# Reading a minibinder's interface with a glutaredoxin domain

Our target is a glutaredoxin domain-containing protein from Actinomycetes: MAEVTMYGADWCGDCRRSKALLNTTGVEFEMKDVENNEEFTEEARAISGRTNIPVIQFADGKFLVEPSDAELHAELKLRGLVS

Our starting design is a 78-residue minibinder: SEAREREEVKRRGKELKERYERVRDKAKREGMSEKTAKQLSIIRIALENFESKVENGPVADLRTLLNWLENAIRRFAQ

Predicted structure:
Amino acid sequence: MAEVTMYGADWCGDCRRSKALLNTTGVEFEMKDVENNEEFTEEARAISGRTNIPVIQFADGKFLVEPSDAELHAELKLRGLVS
Amino acid sequence: SEAREREEVKRRGKELKERYERVRDKAKREGMSEKTAKQLSIIRIALENFESKVENGPVADLRTLLNWLENAIRRFAQ
């Protein structure tokens, strides 16, 4: 299982920002693109209980929904994935 | 002005939602394949995202989303 999994779509501005942060920090993540994959939309809804994206889930099951860059970076730092 | 741009985005969104509804209703009447139902569900989720952000979200993000929606809905409009 990946340390970080992101459910999102390129049409989504918040998704683009979170994806850019993950790429810039060099954190490896699995992208589950909901744009053409209803099954990933259903998975994301099962995780958060909402339809909002992005949903970013960690290996221990904790998740963030539509996090700010500061919130996402803080979580990555707490988990030792970034400095 | 941003207020004028947001009003434009709202007009586009309303038009696209009406087009989506026509496509959805036609597909329901004619019998909807599993593939069509999945694609319409994805469009519905994108419309819901648009509606959730239309009042306060960045206008540039809203325009990108509307362009995607227009292309996706056009695929089903005959």

Let's begin with the site. The target's Trp11 sits in a loop, and the binder surrounds it with Ala46 and Asn49 from helix 2 and Leu65 and Trp68 from helix 3. The target also offers acidic side chains, including Asp14, Glu35, Glu38 and Glu66, and a patch formed by Thr41 and Thr51.

Every structure and binding effect here is computed rather than measured. We compare each mutant with the incumbent, the best design so far, and keep a mutation only if it improves on it.

## 1. Asn49Trp

Asn49, on binder helix 2, rests against the target's Trp11. Basically, Asn49Trp pushes predicted binding sharply downward. No reliable bound structure emerges, so we can only infer that an indole is too large for the spot.

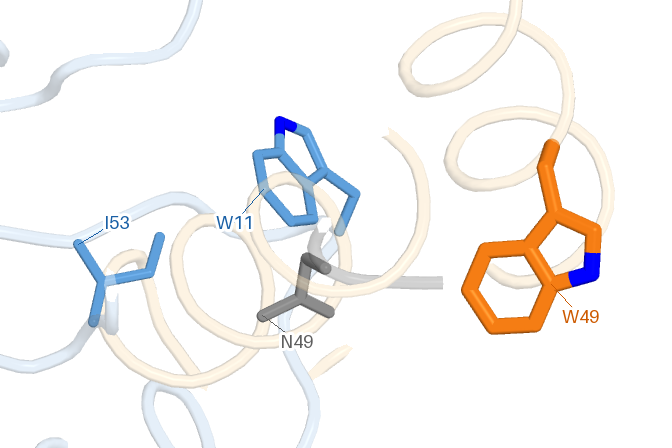
Asn49Trp laid onto the incumbent's pose, with the old side chain gray, the new one orange, and target residues Trp11 and Ile53 blue. Only one of the repeated predictions is pictured each time, with dashes for its possible hydrogen bonds; the text follows the consensus of the predictions, so the two can differ.

## 2. Leu65Met

Leu65 meets the target's Trp11 from helix 3. Once Leu65Met is made, the modelled interaction is severely undermined, and the binder's placement becomes uncertain. Methionine is also hydrophobic, but its flexible chain may be a poor substitute for leucine's branched shape.

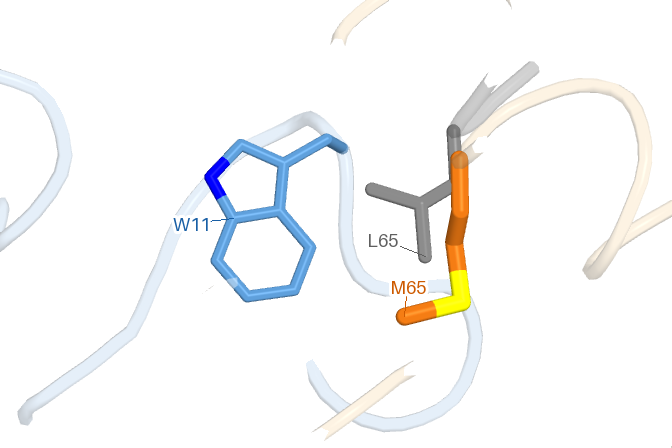
Leu65Met beside the target's Trp11.

## 3. Lys38Arg

Lys38, on helix 2, lies against the target's Glu38. Carrying Lys38Arg, the binder forms a predicted interaction that roughly matches the incumbent's. Arginine keeps the contact and the positive charge, which probably explains the tie. Lysine stays.

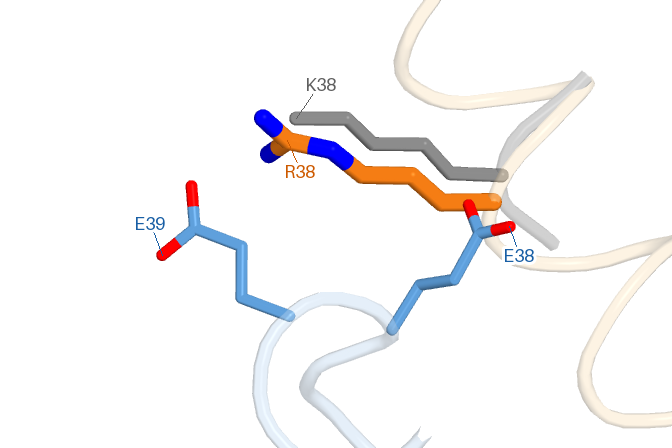
Lys38Arg with the target's Glu38 and Glu39.

## 4. Ile42Tyr

Ile42, a turn further along, touches the target's Glu35 and Asn36. What Ile42Tyr does, basically, is reduce predicted binding. Tyrosine keeps Glu35 but loses Asn36. The binder's Lys38 also leaves target Glu38, and its Arg44 is no longer near the like-charged target Arg45, suggesting that the ring shifts the helix.

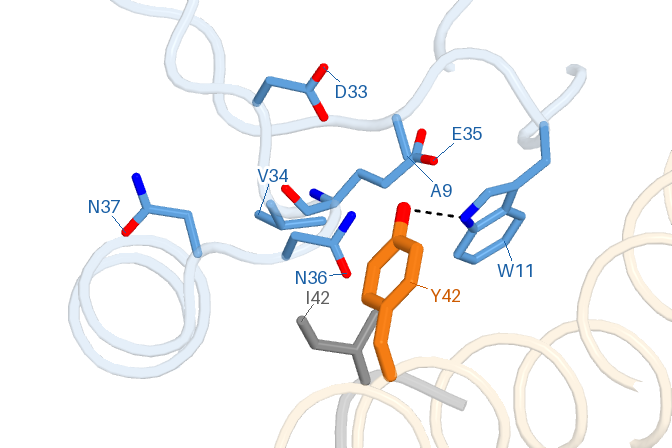
Ile42Tyr among target residues including Trp11, Glu35 and Asn36.

## 5. Gln39Asn

Gln39, on helix 2, has no consistent contact with the target. Basically, Gln39Asn moves computed binding almost nowhere. Asparagine finds no lasting partner either, so shortening this amide presumably matters little. We keep glutamine.

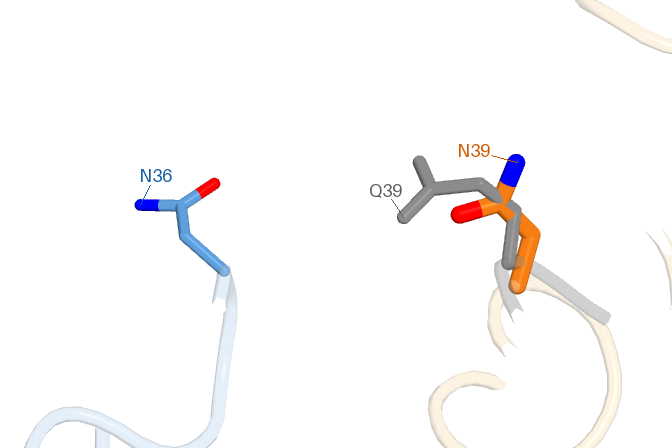
Gln39Asn with the target's Asn36.

## 6. Asn49Tyr

Now back to Asn49, against the target's Trp11. Once Asn49Tyr is made, the predicted interaction is badly undermined, and we have no trustworthy complex to inspect. Tyrosine fares as tryptophan does, supporting the idea that large rings don't fit here.

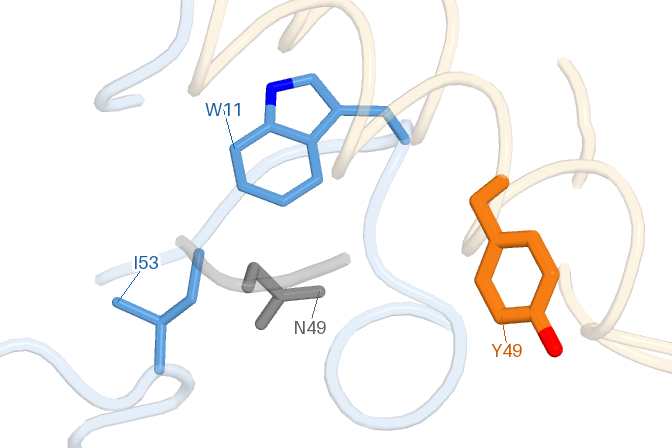
Asn49Tyr laid onto the incumbent's pose, with the target's Trp11 and Ile53.

## 7. Leu65Phe

Next, an aromatic ring replaces Leu65, another neighbor of the target's Trp11. Carrying Leu65Phe, the binder is expected to interact far more weakly than the incumbent. Its position on the target is unresolved. Taken with methionine, this suggests that shape matters here as well as hydrophobicity.

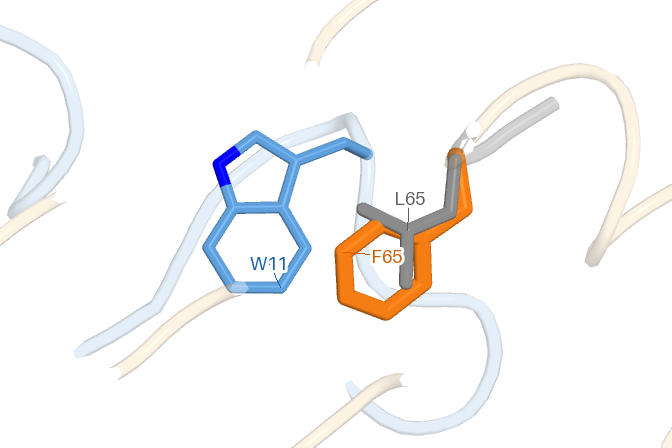
Leu65Phe beside the target's Trp11.

## 8. Lys38Ala

Here Lys38, which touches the target's Glu38, is cut back to a methyl group. What Lys38Ala does is lower predicted binding. Alanine still touches Glu38, so the contacts alone don't explain the loss. Perhaps a longer or more polar side chain suits that acidic neighbor better.

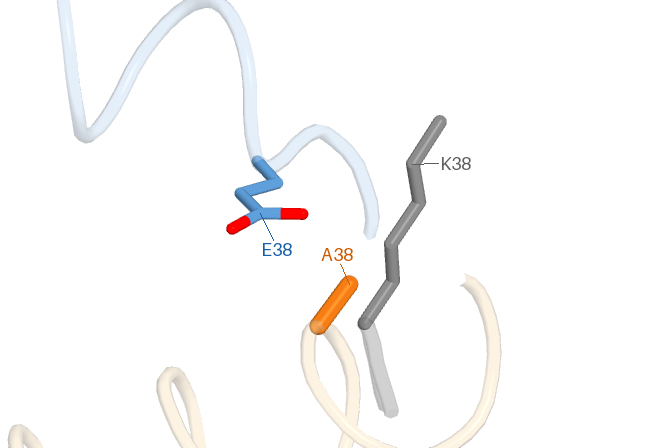
Lys38Ala with the target's Glu38.

## 9. Lys38Asn

The same lysine, facing target Glu38, now becomes a neutral amide. Basically, Lys38Asn leaves modelled binding about where it is. The contact persists, so positive charge appears dispensable, and polarity or modest size may be enough. The starting design remains our incumbent.

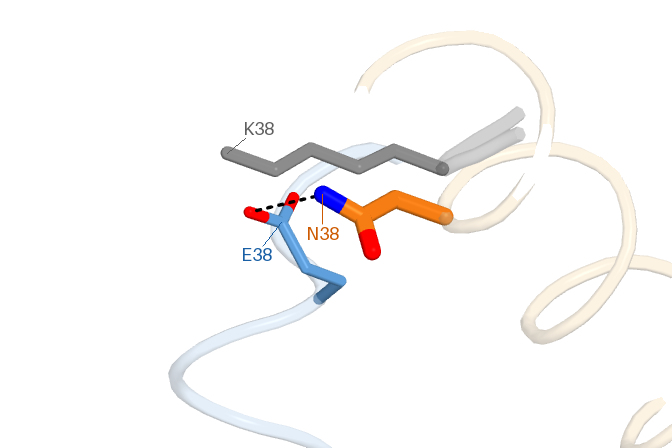
Lys38Asn with the target's Glu38.

## 10. Lys53Ile

Lys53, on helix 2, forms salt bridges with the target's Asp14 and Glu66. Once Lys53Ile is made, the computed interaction is greatly weakened, with no dependable binding arrangement. Isoleucine cannot pair with carboxylates, so the lost salt bridges are the likely cause.

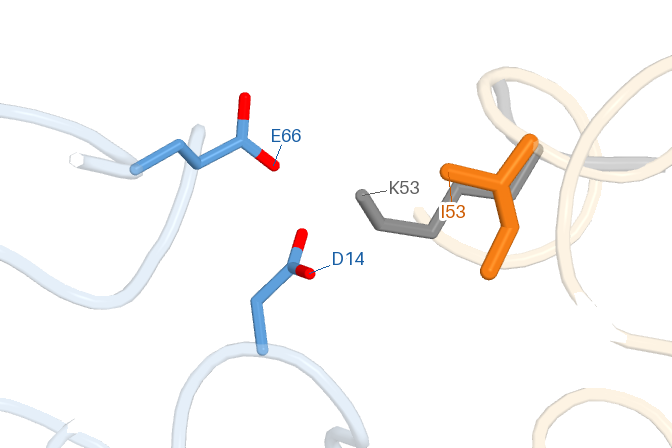
Lys53Ile laid onto the incumbent's pose, with the target's Asp14 and Glu66.

## 11. Trp68Gln

Trp68, on helix 3, leans on the target's Trp11 and Glu35 and hydrogen-bonds to that glutamate. Carrying Trp68Gln, the binder forms a predicted interaction far weaker than the incumbent's, and it cannot be placed reliably. Glutamine can still donate a hydrogen bond, so what it lacks is probably the indole's broad surface and reach.

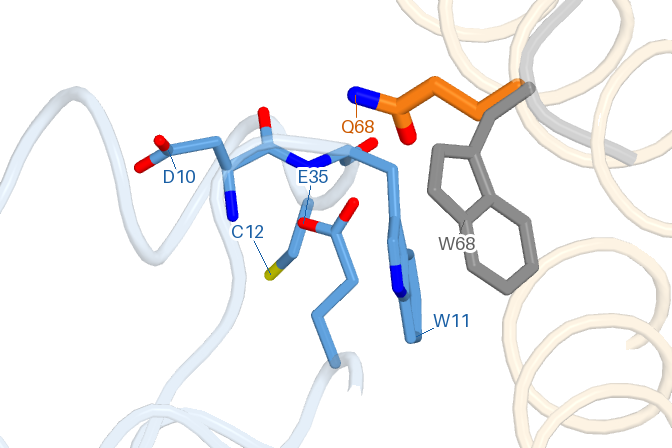
Trp68Gln laid onto the incumbent's pose, with target residues including Trp11 and Glu35.

## 12. Phe76Ala

Phe76 sits near the end of helix 3, without any regular target contact. What Phe76Ala does, basically, is boost predicted binding. Alanine doesn't engage the target either, so the contacts offer no explanation; removing the ring might change how the binder's helices settle. This mutant becomes the incumbent.

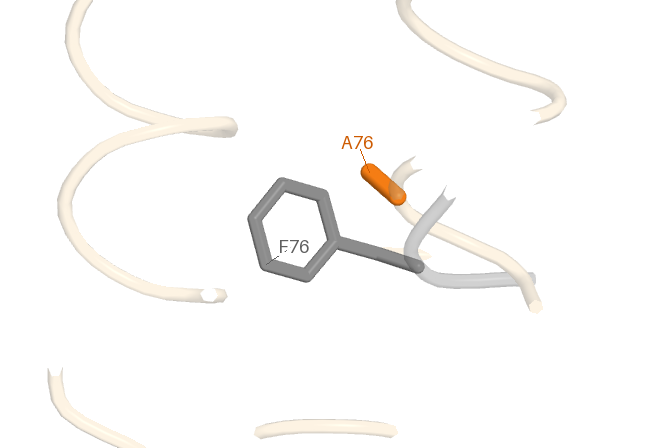
Phe76Ala, with no target residue close enough to be drawn.

## 13. Leu65Phe with Ala76

On this new background, phenylalanine again replaces the leucine against the target's Trp11. Basically, Leu65Phe pushes expected binding steeply downward, and again no convincing complex forms. Ala76 apparently does nothing to accommodate a ring here, so leucine stays.

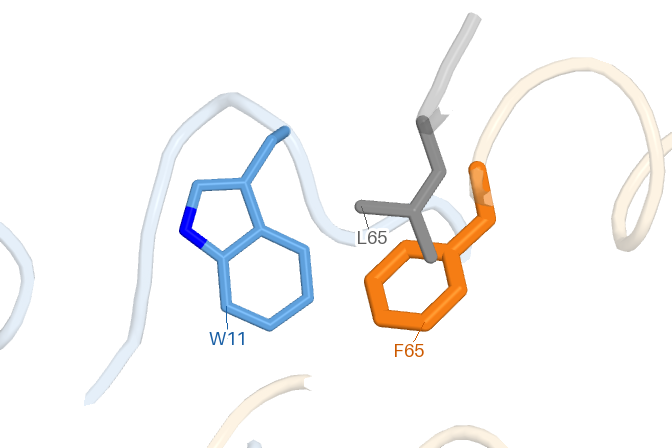
Leu65Phe and the target's Trp11.

## 14. Ser41His

The binder's Ser41, on helix 2, only grazes the target's Glu38. Once Ser41His is made, the predicted interaction is strengthened. Histidine settles against target Glu38 and Thr41 and hydrogen-bonds to the threonine. Its larger, polar side chain plausibly spans a gap that serine cannot. We carry His41 forward with Ala76.

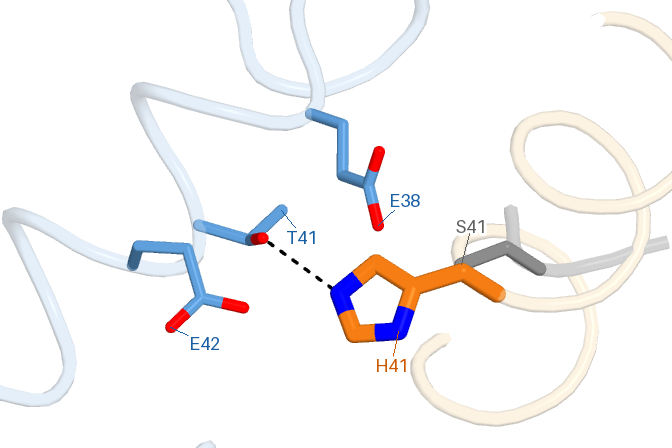
Ser41His with the target's Glu38, Thr41 and Glu42.

## 15. Trp68Phe

We return to Trp68, which contacts target Trp11 and hydrogen-bonds to target Glu35. Carrying Trp68Phe, the binder forms a modelled interaction weaker than the incumbent's. Phenylalanine touches both residues but cannot make that bond.

Elsewhere, binder Ile45 gains contact with target Trp11, while binder Lys38 loses target Glu38 and His41 loses its bond to target Thr41. The drop is milder than with glutamine, suggesting that a ring does part of the job and the indole NH adds to it. Tryptophan stays.

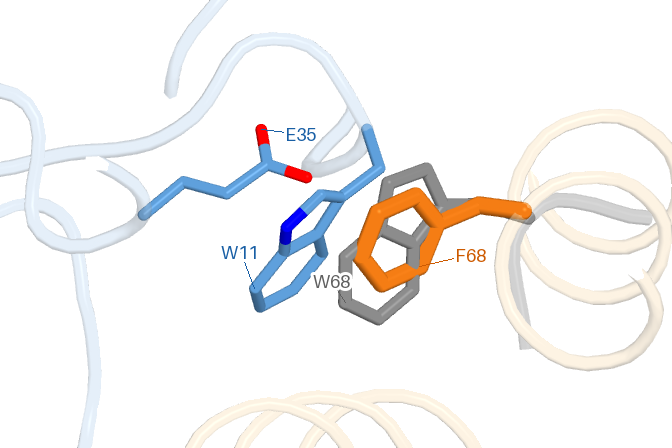
Trp68Phe with the target's Trp11 and Glu35.

## 16. Asn49Trp with His41 and Ala76

Tryptophan again replaces the asparagine beside the target's Trp11. What Asn49Trp does is cut predicted binding drastically, leaving the bound arrangement in doubt. The apparent size limit holds on this background too, and the incumbent stands.

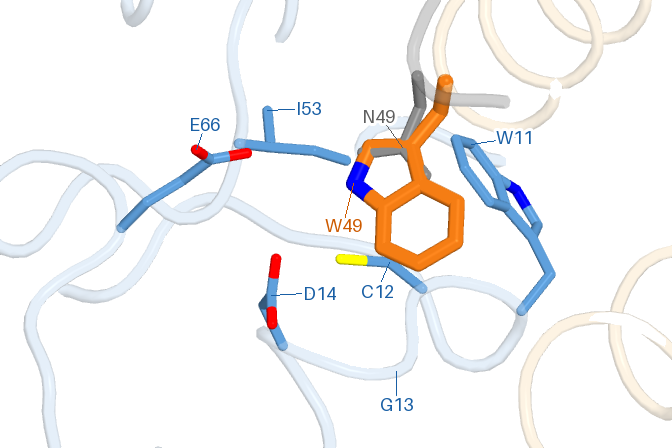
Asn49Trp among target residues including Trp11, Asp14, Ile53 and Glu66.

## 17. Ile45Phe

In the incumbent, Ile45 on helix 2 touches the target's Thr41. Basically, Ile45Phe pushes predicted binding upward. The ring keeps Thr41 and reaches target Thr51 and Ile53, probably covering their nonpolar surfaces more fully.

Its neighbors adjust too, and may contribute. Binder His41 moves its contact and hydrogen bond from target Thr41 to Glu42, binder Ile42 picks up target Asn36, and binder Arg44 is no longer close to the positive charge of target Arg45. We keep Phe45.

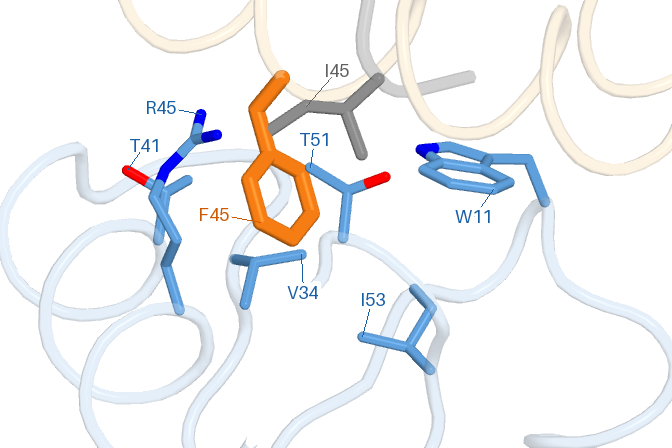
Ile45Phe among target residues including Thr41, Arg45, Thr51 and Ile53.

## What this target wants

The best design overall combines Ser41His, Ile45Phe and Phe76Ala. It is predicted to bind far better than the start, and its interface is modelled with confidence.

Here is its sequence: SEAREREEVKRRGKELKERYERVRDKAKREGMSEKTAKQLHIIRFALENFESKVENGPVADLRTLLNWLENAIRRAAQ

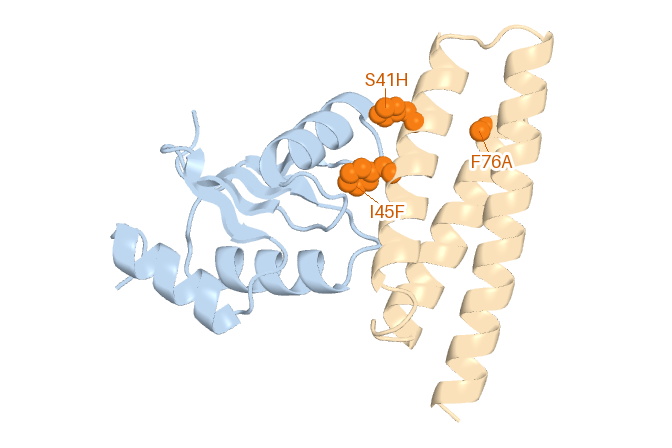
The final complex, with the target pale blue, the binder pale orange, and the side chains of Ser41His, Ile45Phe and Phe76Ala as orange spheres.

So what do the predictions favor? First, a close fit around the target's Trp11: a compact asparagine at binder position 49, a branched leucine at 65, and a tryptophan at 68 that also hydrogen-bonds to target Glu35. In the final model, Asn49 hydrogen-bonds to the backbone of target Thr51 as well. Second, they favor a lysine at binder position 53, pairing with target Asp14 and Glu66.

Along helix 2, they reward a histidine at 41 that reaches a hydrogen-bond partner, and a phenylalanine at 45 lying across target Thr41, Thr51 and Ile53. Binder position 38 accepts lysine, arginine or asparagine, and 39 takes either amide. Away from the interface, alanine is preferred to phenylalanine at 76, for reasons that remain unclear.

Finally, the predictions argue against alanine at binder position 38, tyrosine at 42 and phenylalanine at 68. They argue most strongly against large rings at 49, methionine or phenylalanine at 65, glutamine at 68, and trading the charge at 53 for isoleucine.